# Side-chain swaps in a nanobody against an SCP2 domain protein

The target was the SCP2 sterol-binding domain-containing protein from *Candidatus* Binatus sp.

Target sequence: MTAIADMPVRLADGSTSGLASIVQQFLEQQLADSASRRRRAGRLHGRLGLTATDYRASVTVDFRGDQIAVCDGSAEPLDASIAGTYRSLTELLQGRSNPLIEHLRGRLKVTSRLRNLFLPLRVHRLMKLARDGAR

Starting nanobody, numbered sequentially along the chain: QVQLQESGGGLVQPGGSLRLSCTASESDFIIFYRGWYRQISGKERELVARIRNNSSRADYSDSVKGRFTITRDNTKNTVYLQMNSLKRGDTAVYYCNALAFNFKGKRDIWGQGTQVTVSS

Modelled complex:
Amino acid sequence: MTAIADMPVRLADGSTSGLASIVQQFLEQQLADSASRRRRAGRLHGRLGLTATDYRASVTVDFRGDQIAVCDGSAEPLDASIAGTYRSLTELLQGRSNPLIEHLRGRLKVTSRLRNLFLPLRVHRLMKLARDGAR
Amino acid sequence: QVQLQESGGGLVQPGGSLRLSCTASESDFIIFYRGWYRQISGKERELVARIRNNSSRADYSDSVKGRFTITRDNTKNTVYLQMNSLKRGDTAVYYCNALAFNFKGKRDIWGQGTQVTVSS
Repeated sequence: MTAIADMPVRLADGSTSGLASIVQQFLEQQLADSASRRRRAGRLHGRLGLTATDYRASVTVDFRGDQIAVCDGSAEPLDASIAGTYRSLTELLQGRSNPLIEHLRGRLKVTSRLRNLFLPLRVHRLMKLARDGAR
Repeated sequence: QVQLQESGGGLVQPGGSLRLSCTASESDFIIFYRGWYRQISGKERELVARIRNNSSRADYSDSVKGRFTITRDNTKNTVYLQMNSLKRGDTAVYYCNALAFNFKGKRDIWGQGTQVTVSS
């Protein structure tokens, strides 16, 4: 089978958590069927931290332009972070919620450095479902 | 833990149609793939059809292409296998499958199976 060669999404060596696997799978599936999403992902650079507060688990998504790496833990420096319950994070990853709205509701804590202020929103747009009937 | 409940099997004549359903229970698992496998008596379980949970892209085995269609209804957490132009060689136990993850890791989840028999 021909691989999705233009934008690999890889689990870093030693990253075994379920959260890292979930994040890797969501990203991989969003990029698999859309050349335009792969191009948008290629413009992203920086580290986004995700923390499931109820399980005390963290992962880092490292956007490198030519690939995306997902690793367990908080790999500083982070350009942005999103923290919340596992359920709130997975709803966000599924494209079912907006990080700004959930931040205002107090369900997610979103922080960004000024130099990469919009990273959470750009990643969110990457994760949103674009097709009819797919939410 | 995710549980899969199949329905829709039975006896049908060659050339007939059946529709299989598989509903997943609510859980902390996130499902990435849903599919159908079958086990023909005396053979190993083989892929029939598989669909990604976030797209309409589906994979089919060569033996069923053009005859079977997998679809999903995410509001009912259900996938369907429409089986048309059934042949005696389609007689098998059909298993619903889900590839899913939760915070602890990956799980490959199977239903109990439903018999499809194509006979005159």

All structures and outcomes here were computed predictions, with no binding measurements behind them.

## 1. Positions 101 and 105

With tyrosine in place of Phe101 and leucine in place of Gly105, both in the binder's CDR3 loop, predicted affinity fell. Phe101 had rested against target Ser21, Ile22 and Gln25, while Gly105 had grazed target Gly18. The mutant could not be placed reliably, leaving the cause open, and the starting design was kept.

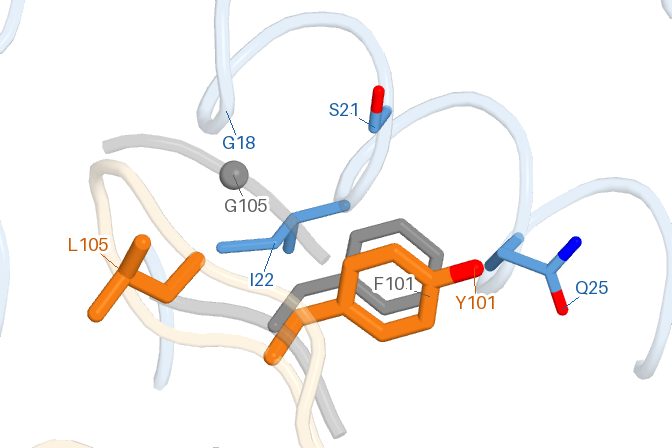
Tyrosine in place of Phe101 and leucine in place of Gly105, with old side chains gray, new ones orange, and target Gly18, Ser21, Ile22 and Gln25 blue. Throughout, dashed lines are the polar contacts of just the one model drawn; the discussion ignores those that don't recur across predictions.

## 2. Positions 32 and 103

Asparagine in place of Phe32 in CDR1, with leucine in place of Phe103 in CDR3, was inferior by the score. Phe32 had covered target Ile22, Gln25, Phe26 and Gln29 along one helix, and Phe103 had met target Tyr55 and Tyr86. No dependable pose emerged, but a small polar amide would plausibly cover that helix poorly.

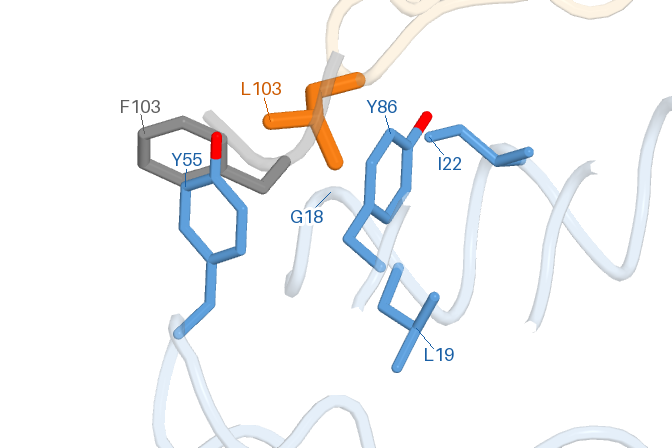
Leucine in place of Phe103, near target Gly18, Tyr55 and Tyr86.

## 3. Positions 57 and 104

Glutamate in place of Arg57 in CDR2 and leucine in place of Lys104 in CDR3 lowered predicted affinity. Arg57 had formed a salt bridge with target Asp33, whereas glutamate found no lasting partner, and binder Ser55 lost its hydrogen bond to Asp33 too. Position 104 only brushed target Gly18 either way, so the charge reversal seemed the likelier cause.

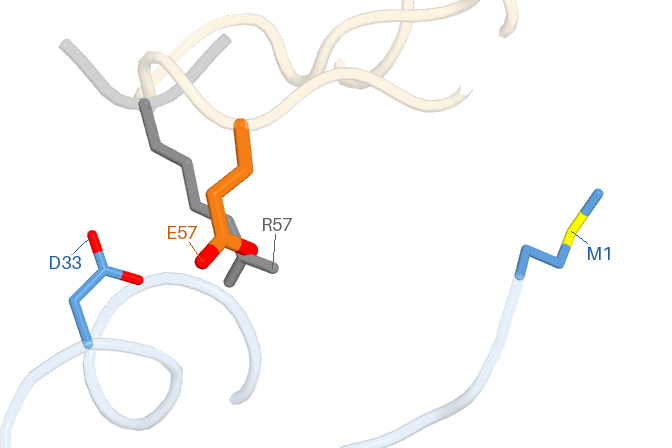
Glutamate in place of Arg57, with target Met1 and Asp33.

## 4. Positions 30 and 101

Given histidine in place of Ile30 in CDR1 and tyrosine in place of Phe101, the mutant was superior by the score and became the best design so far. His30 kept isoleucine's contacts with target Phe26 and Thr90, reached Ile22 and hydrogen-bonded to Gln94. Tyr101 lay against the same residues as phenylalanine had. Some hydrogen bonds disappeared elsewhere, and neither swap could be credited alone.

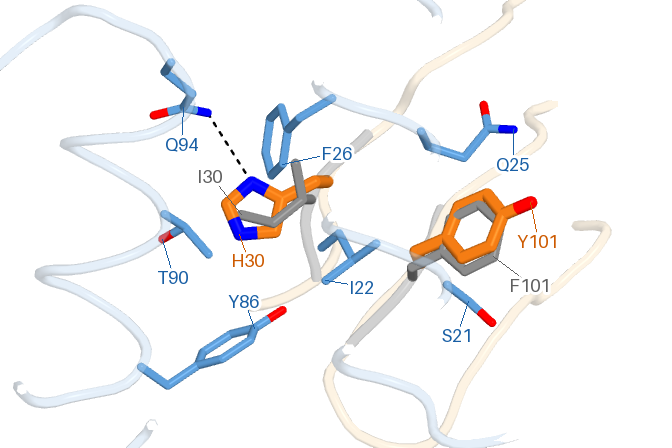
Histidine in place of Ile30 and tyrosine in place of Phe101, among target Ser21, Ile22, Phe26, Thr90 and Gln94.

## 5. Position 54

Tyrosine in place of Asn54 in CDR2 raised predicted affinity and was carried forward. Asparagine had hardly reached the target, but the ring lay against target Phe26 and Ala130. The pose shifted, and the backbones of binder Phe32, Asn53 and Tyr54 hydrogen-bonded to target Gln29, as that of binder Ser56 did to target Asp33. The gain probably reflected both added packing and better-seated loops.

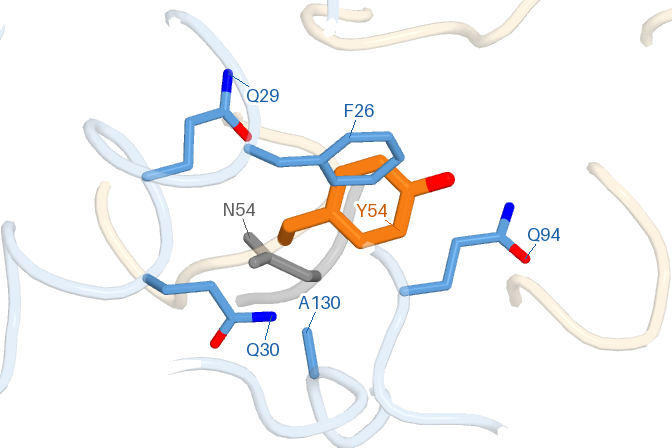
Tyrosine in place of Asn54, beside target Phe26, Gln29 and Ala130.

## 6. Positions 54 and 56

When the binder carried methionine in place of Tyr54 and glutamate in place of Ser56, predicted affinity fell. Methionine still touched target Phe26 but no longer Ala130. Glu56 kept the backbone hydrogen bond to target Asp33 and lost the one from serine's hydroxyl. Either removing the ring or bringing like charges together could have been responsible.

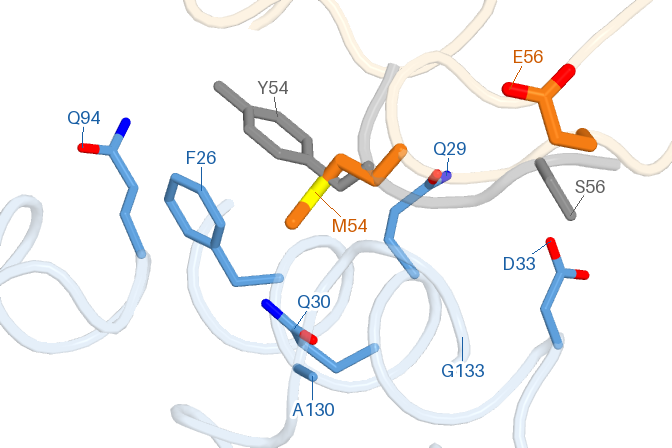
Methionine in place of Tyr54 and glutamate in place of Ser56, with target Phe26, Gln29, Gln30 and Asp33.

## 7. Positions 32 and 53

Valine in place of Phe32, together with arginine in place of Asn53 in CDR2, proved far inferior by the score. Both original residues had bonded to target Gln29 through their backbones. The mutant's position was too uncertain to interpret, though valine may have been too short to span the helix as phenylalanine did.

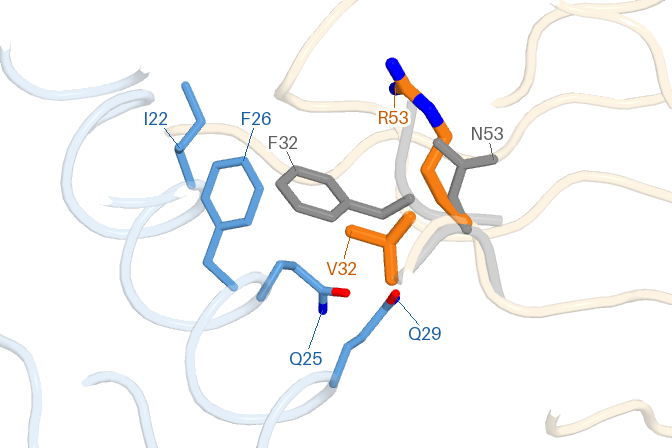
Valine in place of Phe32 and arginine in place of Asn53, laid onto the earlier design's pose beside target Ile22, Gln25, Phe26 and Gln29.

## 8. Positions 28 and 54

With valine in place of Asp28 in CDR1 and serine in place of Tyr54, predicted affinity fell steeply. Asp28 had only skimmed target Tyr86, whereas Tyr54 had leaned on target Phe26 and Ala130. Losing the ring was the more plausible cause, although no trustworthy complex was available to check this.

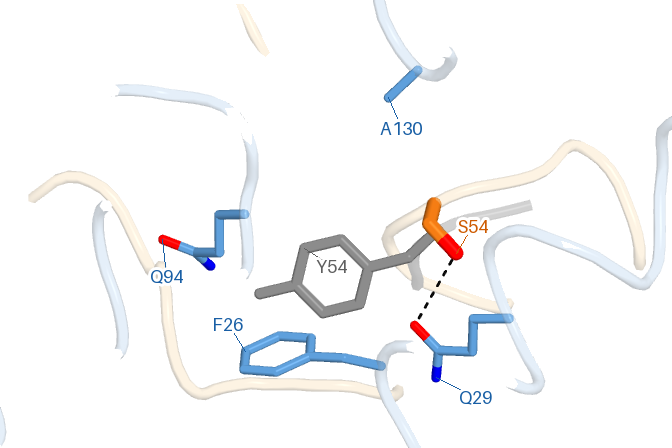
Serine in place of Tyr54, with target Phe26, Gln29, Gln94 and Ala130.

## 9. Position 103

Threonine in place of Phe103 left predicted affinity about level and was not adopted here. Threonine preserved both the main-chain hydrogen bond with target Gly18 and the packing against target Tyr55 and Tyr86. This position apparently did not need an aromatic ring.

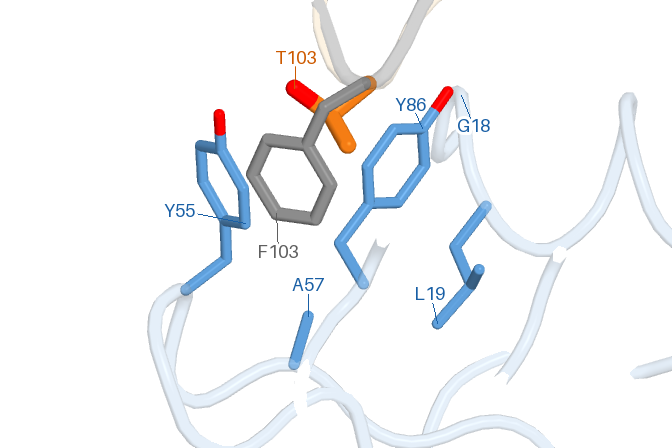
Threonine in place of Phe103, beside target Gly18, Tyr55 and Tyr86.

## 10. Positions 54 and 56

Aspartate in place of Tyr54 plus tyrosine in place of Ser56 sent predicted affinity sharply down. Tyr54 had contacted target Phe26 and Ser56 had bonded to target Asp33, but their replacements could not be located with confidence. A carboxylate is costly to strip of water, so it may have suited the surface around Phe26 badly.

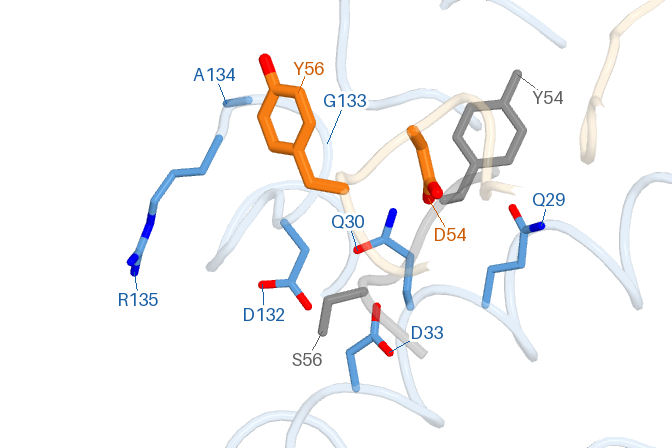
Aspartate in place of Tyr54 and tyrosine in place of Ser56, with target Gln29, Gln30, Asp33 and Arg135.

## 11. Positions 30 and 103

Isoleucine in place of His30, combined with threonine in place of Phe103, was superior by the score, and both entered the best design so far. By this stage His30 had been resting only on target Thr90, while the restored isoleucine also reached Phe26. Thr103 still met target Gly18, Tyr55 and Tyr86. Binder Asp28 and Tyr54 gained hydrogen bonds to target Tyr86 and Gln94, respectively. Since threonine alone had been neutral, the gain pointed to isoleucine, at least alongside Thr103, perhaps through its nonpolar packing.

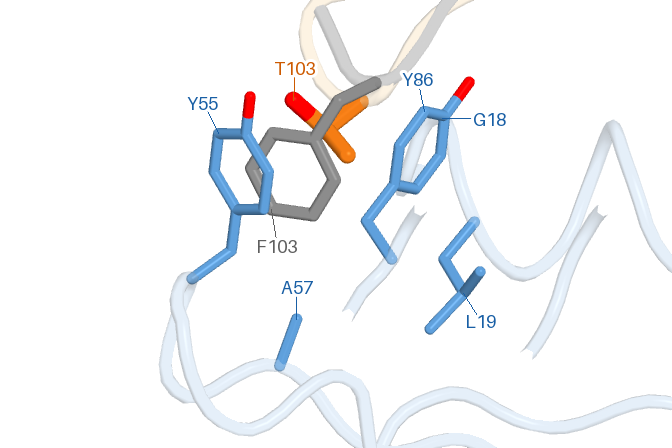
Threonine in place of Phe103, among target Gly18, Leu19, Tyr55 and Tyr86.

## 12. Positions 27 and 52

The mutant with arginine in place of Ser27 in CDR1 and tyrosine in place of Arg52 in CDR2 was far inferior by the score. Ser27 had grazed target Arg87, while Arg27 held no stable contact, possibly through charge repulsion. Tyr52 lay against target Gln29 as arginine had, and binder Asp28 lost its backbone bond to target Tyr86. These modest changes did not explain so large a drop.

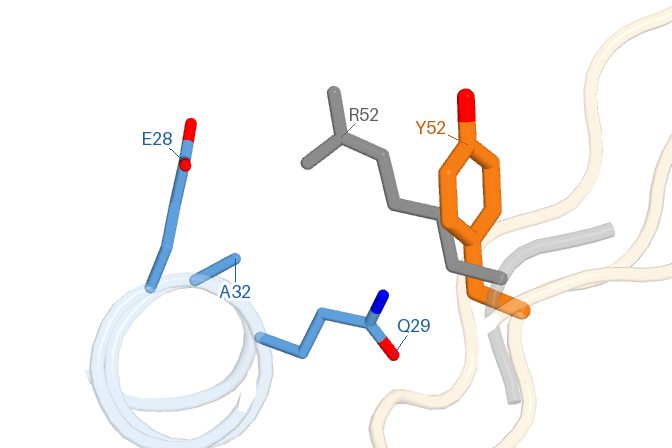
Tyrosine in place of Arg52, near target Glu28, Gln29 and Ala32.

## 13. Positions 54 and 103

Leucine in place of Tyr54 and valine in place of Thr103 reduced predicted affinity. Valine reproduced threonine's contacts. Leucine still met target Phe26 and Gln29 but gave up both packing and hydrogen bonding with Gln94, suggesting that tyrosine's reach and hydroxyl mattered.

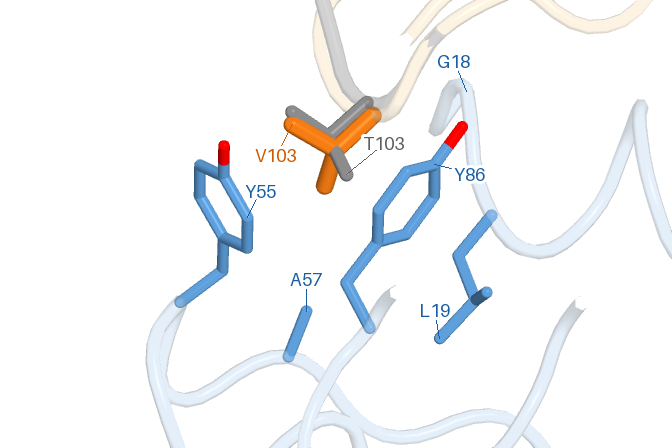
Valine in place of Thr103, beside target Gly18, Tyr55 and Tyr86.

## 14. Position 32

Histidine in place of Phe32 was enough to make predicted affinity fall steeply. It kept contact with target Ile22 and Gln25 and the backbone bond to Gln29, but no longer packed against Phe26 or Gln29. This lone swap suggested that the site favored a larger, nonpolar ring, consistent with the asparagine and valine mutants.

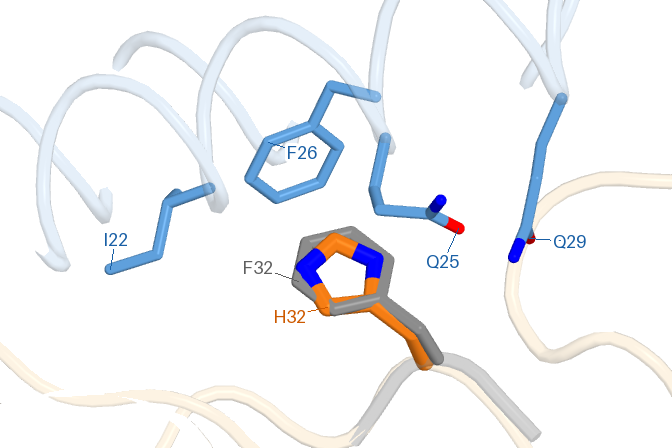
Histidine in place of Phe32, with target Ile22, Gln25, Phe26 and Gln29.

## 15. Positions 33 and 54

Pairing histidine in place of Tyr33 in CDR1 with threonine in place of Tyr54 gave a mutant far inferior by the score. Binder position 33 stayed marginal to the interface. Threonine hydrogen-bonded to target Gln29 but supplied none of tyrosine's packing, and binder Ser56 lost its bonds to target Asp33, so a loosened CDR2 was a likely cause.

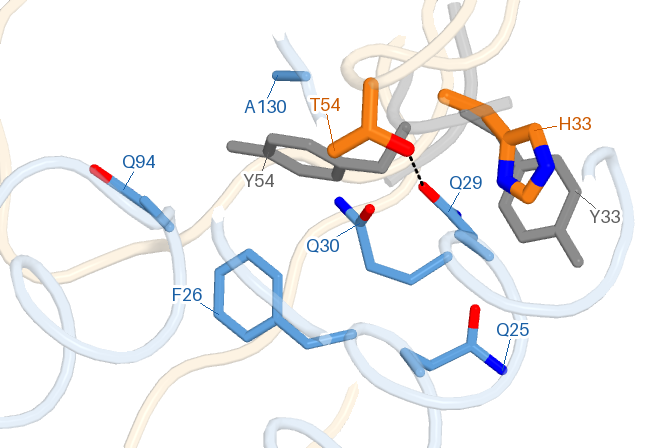
Threonine in place of Tyr54 and histidine in place of Tyr33, with target Gln25, Phe26, Gln29 and Gln94.

## 16. Positions 54 and 56

With histidine in place of Tyr54 and lysine in place of Ser56, predicted affinity fell. Like leucine, histidine retained target Phe26 and Gln29 but lost Gln94. Lysine traded serine's side-chain bond to target Asp33 for contacts with target Arg135. Either change might have contributed.

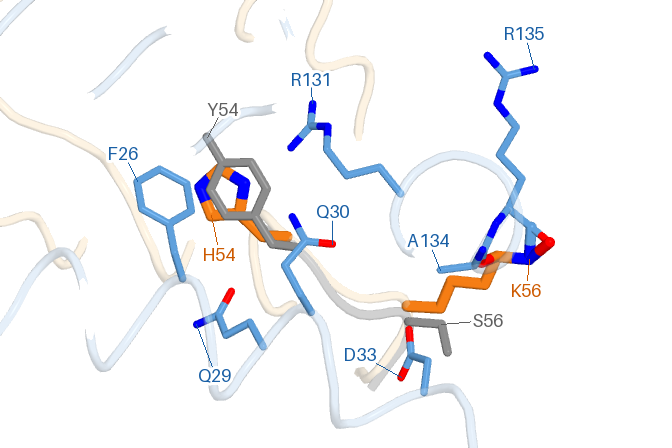
Histidine in place of Tyr54 and lysine in place of Ser56, with target Phe26, Gln29, Asp33 and Arg135.

## 17. Position 56

Tyrosine in place of Ser56 left predicted affinity essentially unchanged, so serine stayed. The backbone bond to target Asp33 survived, and new contacts with target Gly133 and Arg135 may have offset the lost side-chain bond. This tolerance cast suspicion on Asp54 in mutant 10, although the background differed.

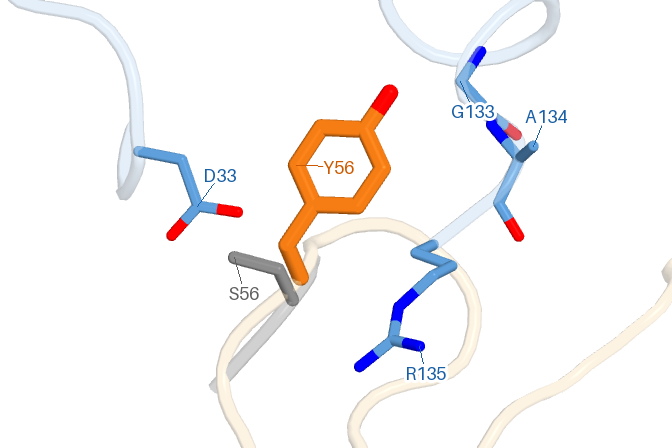
Tyrosine in place of Ser56, near target Asp33, Gly133 and Arg135.

## The final design and what the target favored

Mutant 11 was the overall best, far superior to the start by the score, with a confidently modelled interface. It carried tyrosine in place of Asn54, tyrosine in place of Phe101 and threonine in place of Phe103.

Final sequence: QVQLQESGGGLVQPGGSLRLSCTASESDFIIFYRGWYRQISGKERELVARIRNYSSRADYSDSVKGRFTITRDNTKNTVYLQMNSLKRGDTAVYYCNALAYNTKGKRDIWGQGTQVTVSS

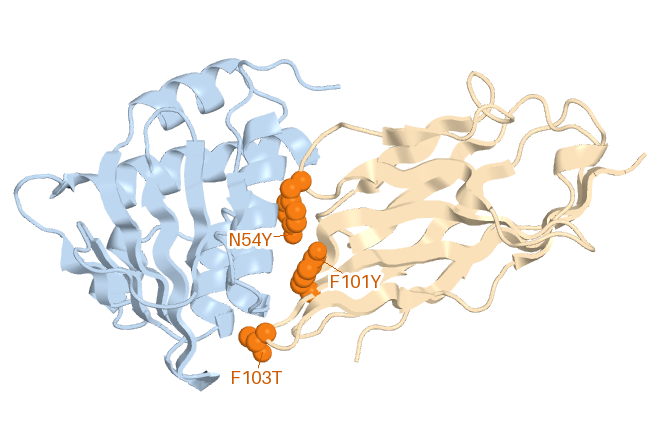
The whole final complex, with the target pale blue, the binder pale orange and side chains that differ from the start as orange spheres.

The predictions favored a binder that covered the target helix around Phe26 with a nonpolar aromatic ring at position 32, isoleucine at 30 and tyrosine at 54, which also hydrogen-bonded to target Gln94. Around this core, the binder's backbone bonded to target Gly18, Gln29, Asp33 and Tyr86. A ring at binder position 101 covered target Ser21, Ile22 and Gln25, though tyrosine there was never tested alone. There was more freedom at 103, which accepted phenylalanine or threonine, and at 56, which accepted serine or tyrosine.

The predictions disfavored smaller or more polar side chains at binder position 32. On the less certain evidence of paired swaps, they also argued against replacing Tyr54, especially with a short polar residue, against acidic side chains near target Asp33, and against combining arginine at 27 with tyrosine at 52.